The target is a putative restriction endonuclease domain-containing protein from Bacillales.

Target sequence: MSQRDLAFVHLLTELNYFARENQSGTVLPRTLVSIEEKEVAVIPDIVFVKRARSGIIQINRICGVPDLVVEIVSNPSHRDKLLGKKKETYARCTVPEYWVADPFEKTVRKYMLVGGTYQETDNSRLFPDLQVQLLDSGKG

Starting minibinder sequence: GPTELDNKRMFWRQVVAPRSNLTEEEFLKVIVAGDEDPEDPEAAARARALGRRLAIGYADWMYEYRKRKAQ

A model of the two together, with the target as the first chain:
């Protein structure tokens, strides 16, 4: 299992646990997100939609702007895209929080949209006090 | 690690295997599958849809499992 795959499963289970414990919303992996007014269609690694906004969740897609998008780095060139053009796209779509999980650097960068630009923070409003550690499975 | 793999195997045995024709190996590949080969877009879309359903199921099963262990 690759470092990206381990991070994906770990993040999904941690976010889902938090969301269910707090009844805060729905965590969905690899779901088509269609934001028609921006002509954007993407399949983020993980999304979160607040409970009050569950009406944008359809059977096979999200029709609207998720409250959180999480993307997981699979290689250095992918990291550049996620921190560059992809980040700009999510800001233009007004996604309130954007996280970039990097299993190679062992970081989860969290961005909050403030005044049309992302500002990095360690204090998510959607997942307060949640710290997800991206660790190697190297104990053997 | 070994515990995470054990949890996925247990989920496969208890939930996936009785309800599907997936082998354990196929399950372990599909649950994390991305779009690595666009040669057959329809097959890729079906694999993504199946992997999404399994990942959701696993996450919810892990929630219930962790809740029981914490009690």

All structures and binding effects described here come from calculation, not from measurement.

What does N7L do in the binder's first helix, where N7 has no steady contact with the target? Predicted binding is improved, and this becomes the working design. L7 makes no steady contact either, so the interface does not explain the gain. Leucine favors helices more than asparagine does and may steady the binder itself.

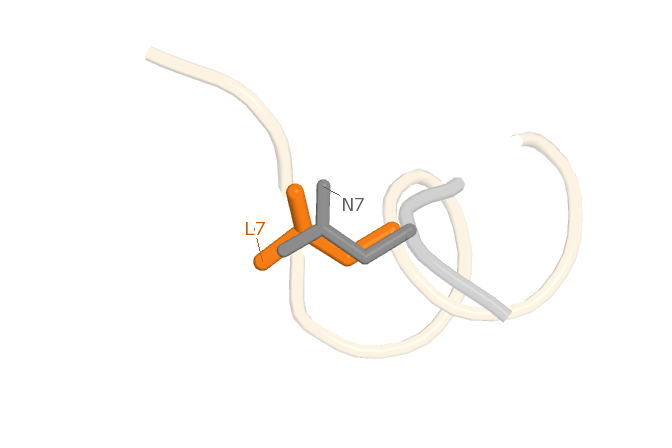
N7L is shown with the old side chain in gray and the new in orange; target residues, blue in these close-ups, are too distant to appear. Dashes in these pictures mark polar contacts in a single prediction; some don't hold up in repeat predictions, and the text doesn't count them.

How does Y58Q fare in the binder's third helix, where Y58 rests against target V9 and T13? The design is a far poorer predicted binder and is set aside. The calculation finds no reliable placement for it on the target. Flexible, polar glutamine probably cannot replace the broad ring covering this stretch of target helix.

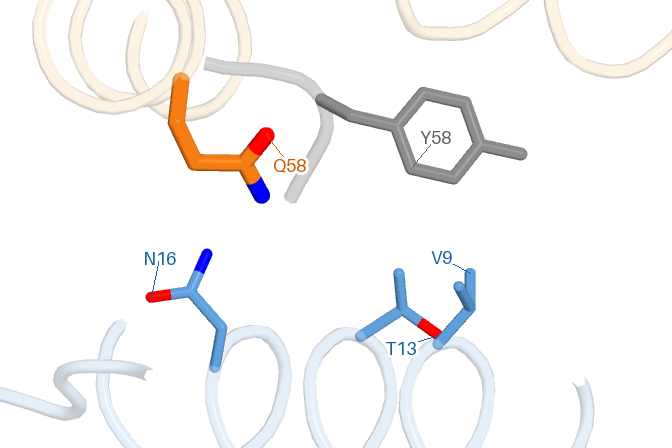
Y58Q is overlaid on the earlier design's pose, beside target V9, T13 and N16.

What follows from R48I, at a third-helix position with no steady target contact? Predicted binding is greatly improved, and the mutation joins N7L in the working design. I48 only grazes target R30 and I43, but elsewhere binder V32 gains contact with target F8, and binder E36 reaches target S74 and H78. Removing a long, positive side chain near target R30 may relieve repulsion and let the neighboring binder loop settle.

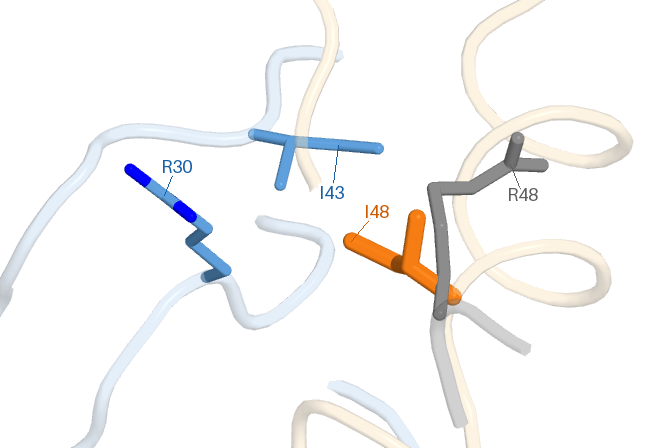
R48I is shown with target R30 and I43.

What happens with E36T in that loop, where E36 hydrogen-bonds to target S74 and H78 and lies against H78? The calculation strongly disfavors it, so E36 stays. T36 has no steady target contact, and the salt bridge from binder D37 to target K81 is among the other losses. Threonine is probably too short to span the gap that glutamate bridges.

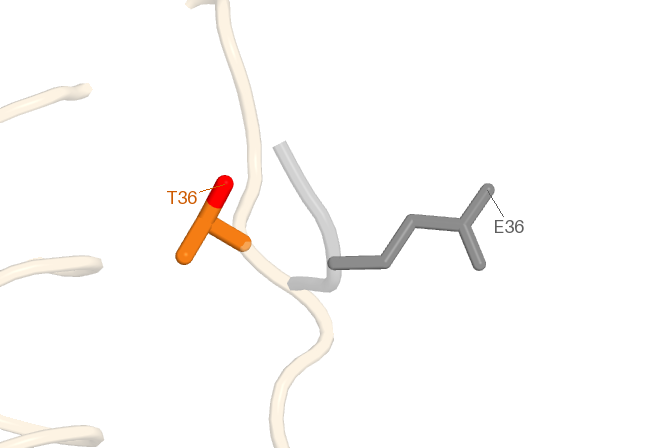
E36T is shown with the old binder overlaid on the new pose and no target residue near enough to draw.

What is the effect of A33Y, at a loop residue whose backbone hydrogen-bonds to target R30? It is predicted to impair binding severely and is dropped. Y33 merely brushes R30, the backbone bond is gone, and binder E36 loses its hold on target S74 and H78. A bulky ring may keep the loop from approaching closely enough.

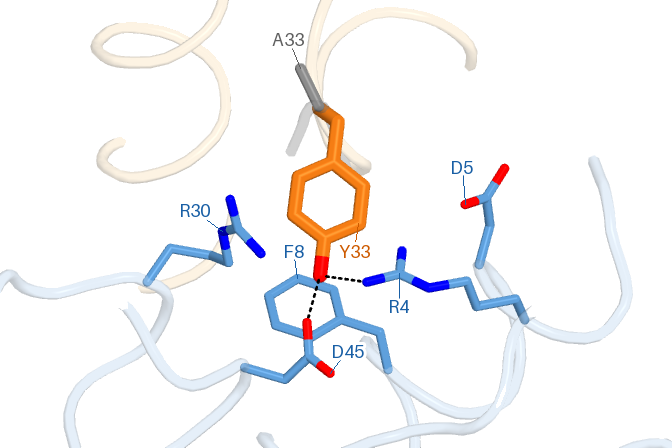
A33Y is shown among target R4, D5, F8, R30 and D45.

How does the third helix respond to R52A, given that R52 lies against target T31 and hydrogen-bonds to it? Predicted binding is sharply reduced, and R52 is retained. A52 touches target P29 and R30 instead, while the hydrogen bond from binder E4 to target H10 is among the contacts lost. The likely cost is arginine's reach and polar tip, which a methyl group cannot supply.

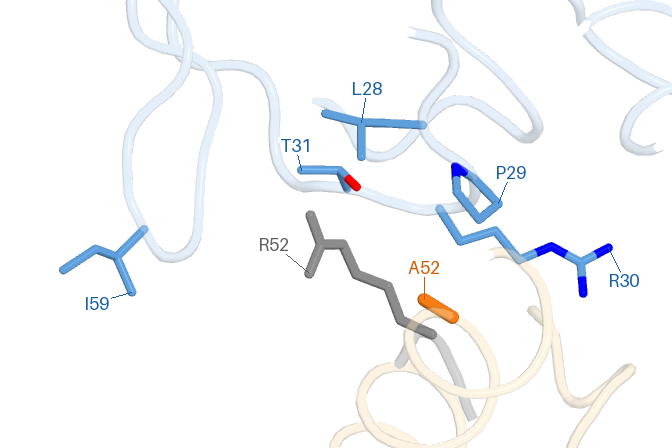
R52A is shown with target L28, P29, R30, T31 and I59.

What comes of D37K, which reverses the charge of a loop residue salt-bridged to target K81? This design is a much poorer predicted binder and is not kept. K37 finds no steady partner, and the neighboring binder E36 loses its contacts with target S74 and H78. Replacing an attraction with two like charges plausibly pushes the loop away.

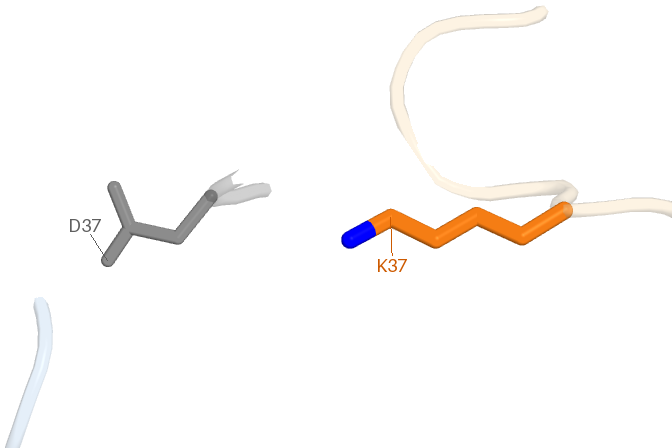
D37K is shown with the old binder overlaid on the new pose, without any target residue in drawing range.

What does A55L bring to the third helix, where A55 sits against target F8 and P29? It is heavily disfavored by the calculation, so alanine remains. L55 keeps those contacts and adds target L12, but binder V32 and A33 lose their backbone hydrogen bonds to target R30. The larger side chain seems to gain local contact at the expense of the fit nearby.

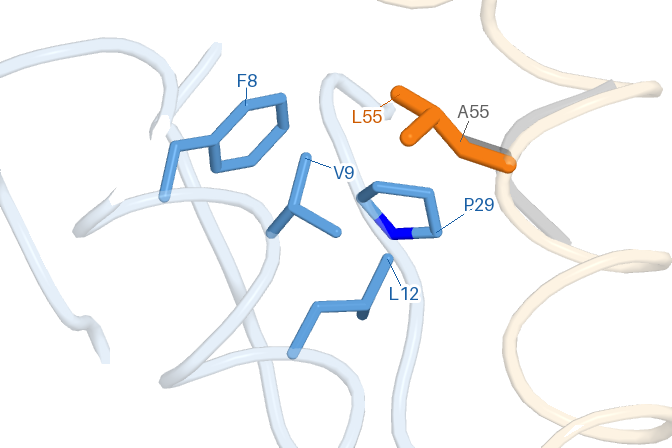
A55L is shown with target F8, V9, L12 and P29.

Late in the third helix, K67 lies against target Y17 and E21 and forms a salt bridge with E21; how does K67S compare? Predicted binding is greatly reduced, and the working design keeps K67. S67 makes only glancing contact with those residues, and the distant bridge from binder D37 to target K81 also goes. Serine lacks both the charge and the long carbon chain that appear to suit this site.

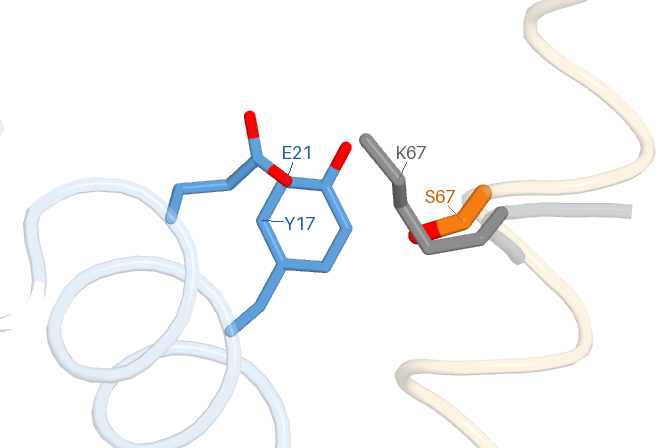
K67S is shown beside target Y17 and E21.

What about Y58F, which removes just the hydroxyl from the tyrosine covering target V9 and T13? Predicted binding is essentially unchanged, and Y58 stays. F58 covers the same residues, with some contacts rearranged elsewhere. Taken with Y58Q, this suggests that the ring matters and the hydroxyl is dispensable.

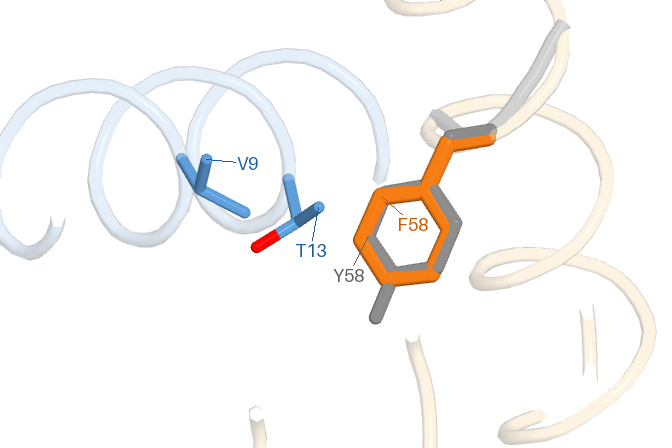
Y58F is shown against target V9 and T13.

How does A55G turn out, taking away the methyl group that meets target F8 and P29? It is predicted to impair binding greatly and is discarded. G55 loses both contacts and only skims target L12, while binder V32 loses its contact with target F8 and its backbone bond to R30. Glycine probably leaves a gap and may loosen the helix, so shrinking this residue is no remedy for the trouble seen with leucine.

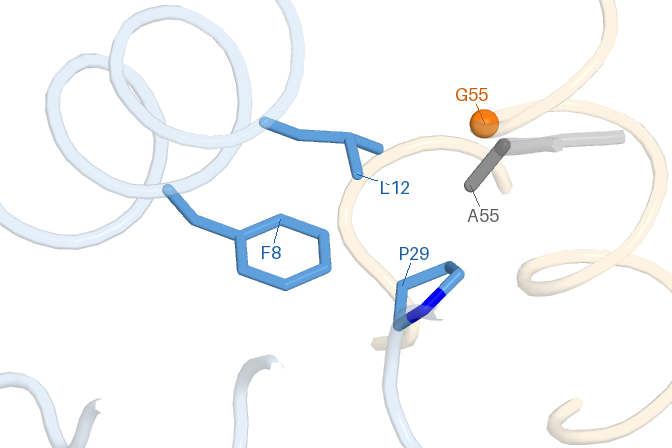
A55G is shown with target F8, L12 and P29.

What results from R66K in the third helix, where R66 forms a salt bridge with target E14 and leans on Y17? The calculation rates the two designs about equally, and R66 is left in place. K66 preserves both interactions, suggesting that either long, positive side chain serves here.

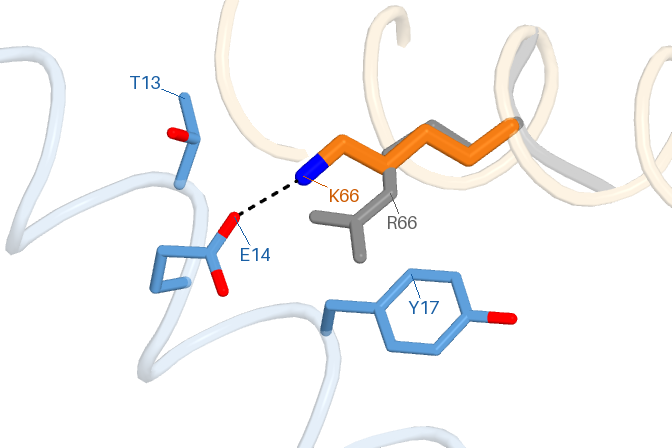
R66K is shown with target T13, E14 and Y17.

How does I48V compare, shortening the side chain that lightly touches target R30 and I43? Predicted binding stays about the same, so the working design keeps I48. V48 still grazes R30 but no longer reaches I43. The benefit of R48I therefore probably comes from replacing arginine with a compact nonpolar residue, more than from touching I43.

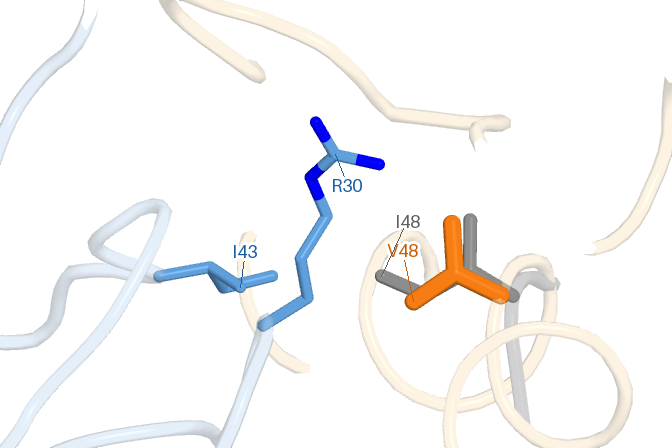
I48V is shown near target R30 and I43.

What does P38L do in the binder's loop, where P38 makes slight contact with target I43? The design is a poorer predicted binder and is not carried forward. L38 sits more fully against I43, but binder E36 loses its contacts with target S74 and H78, and binder D37 its bridge to K81. Proline's rigidity may hold these acidic neighbors in position.

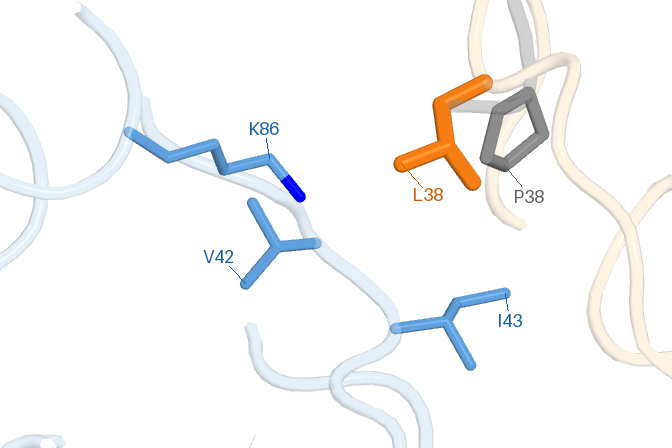
P38L is shown with target V42, I43 and K86.

Early in the third helix, E42 touches target L32 and forms a salt bridge with R61; what happens with E42Q? Predicted binding is much reduced, so E42 is kept. Q42 has no steady target contact, and the bridge from binder D37 to target K81 disappears too. Since glutamine is nearly the same size as glutamate, the missing negative charge is the likely cause.

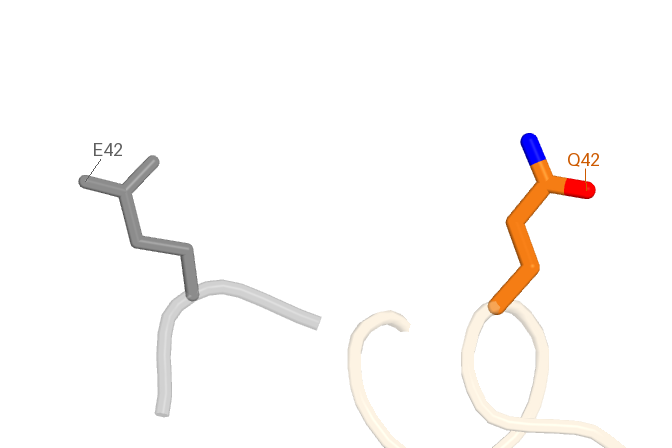
E42Q is shown with the old binder overlaid on the new pose and no target residue close enough to include.

What is the outcome of R52Y, which puts a ring in place of the arginine hydrogen-bonded to target T31? The calculation strongly disfavors it, and arginine stays. No trustworthy bound arrangement emerges, so there are no new contacts to interpret. With alanine also poor here, the position seems to need arginine's flexible reach and hydrogen bonding, which bulk alone does not provide.

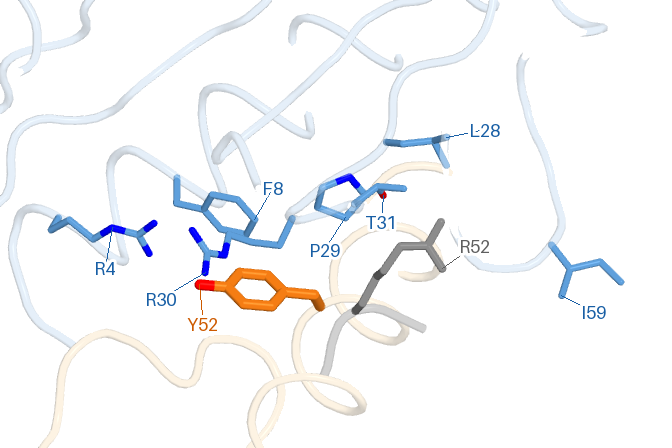
R52Y is shown with nearby target residues, including F8, P29, R30 and T31.

And how does A55Y fare, at the alanine nestled against target F8 and P29? Predicted binding is reduced, though less than with leucine or glycine, and A55 remains. Y55 contacts target F8, V9 and L12 but not P29, and binder V32 loses target M1 and D5. All three substitutions disturb V32, suggesting that alanine best preserves the surrounding fit. The contacts do not make clear why tyrosine costs less than leucine.

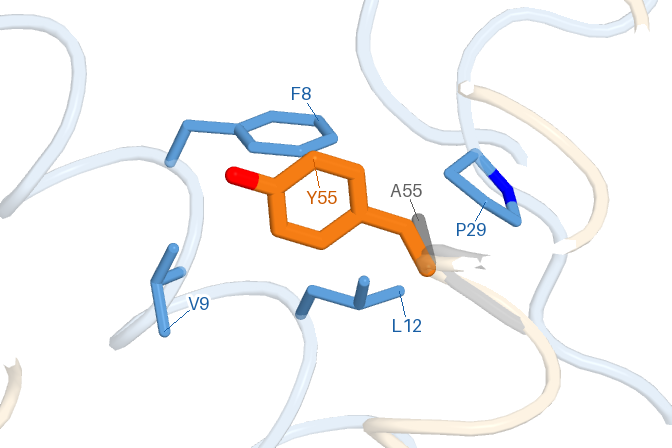
A55Y is shown with target F8, V9, L12 and P29.

The best design overall carries N7L and R48I and is a far better predicted binder than the start, with a confidently modelled interface.

Final sequence: GPTELDLKRMFWRQVVAPRSNLTEEEFLKVIVAGDEDPEDPEAAARAIALGRRLAIGYADWMYEYRKRKAQ

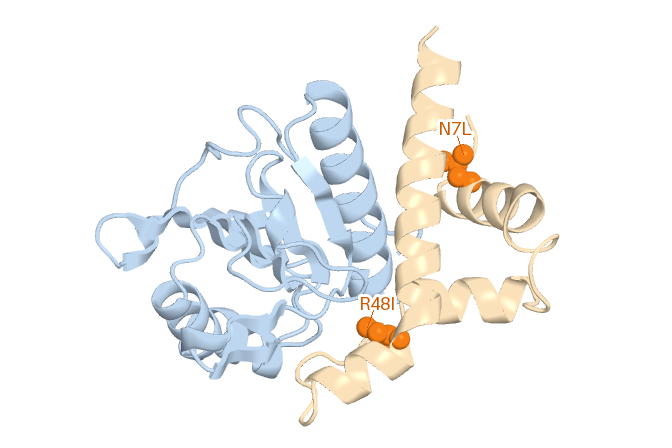
The final complex shows the target in pale blue and the binder in pale orange, with the side chains changed by N7L and R48I as orange spheres.

For this target, the predictions favor a long binder helix with a closely fitted nonpolar middle: alanine at 55 against target F8 and P29, and an aromatic ring at 58 over target V9 and T13. Around it they favor long, positive side chains, with binder R52 reaching target T31, arginine or lysine at 66 meeting target E14, and binder K67 meeting target E21. Binder V32, I56, A59, D60, M62, Y63 and E64 also line the modelled interface, as do E4 and P41, but none is varied here.

In and just after the binder's loop, the predictions favor acidic residues: E36 for target S74 and H78, D37 for target K81, and E42 for target R61. They also prefer a small residue at binder position 33, proline at 38, isoleucine or valine at 48, and leucine over asparagine at 7. They argue against removing or reversing paired charges, shortening side chains that reach polar partners, and changing the size of A55. An added local contact is not favored when it comes with the loss of neighboring hydrogen bonds and salt bridges.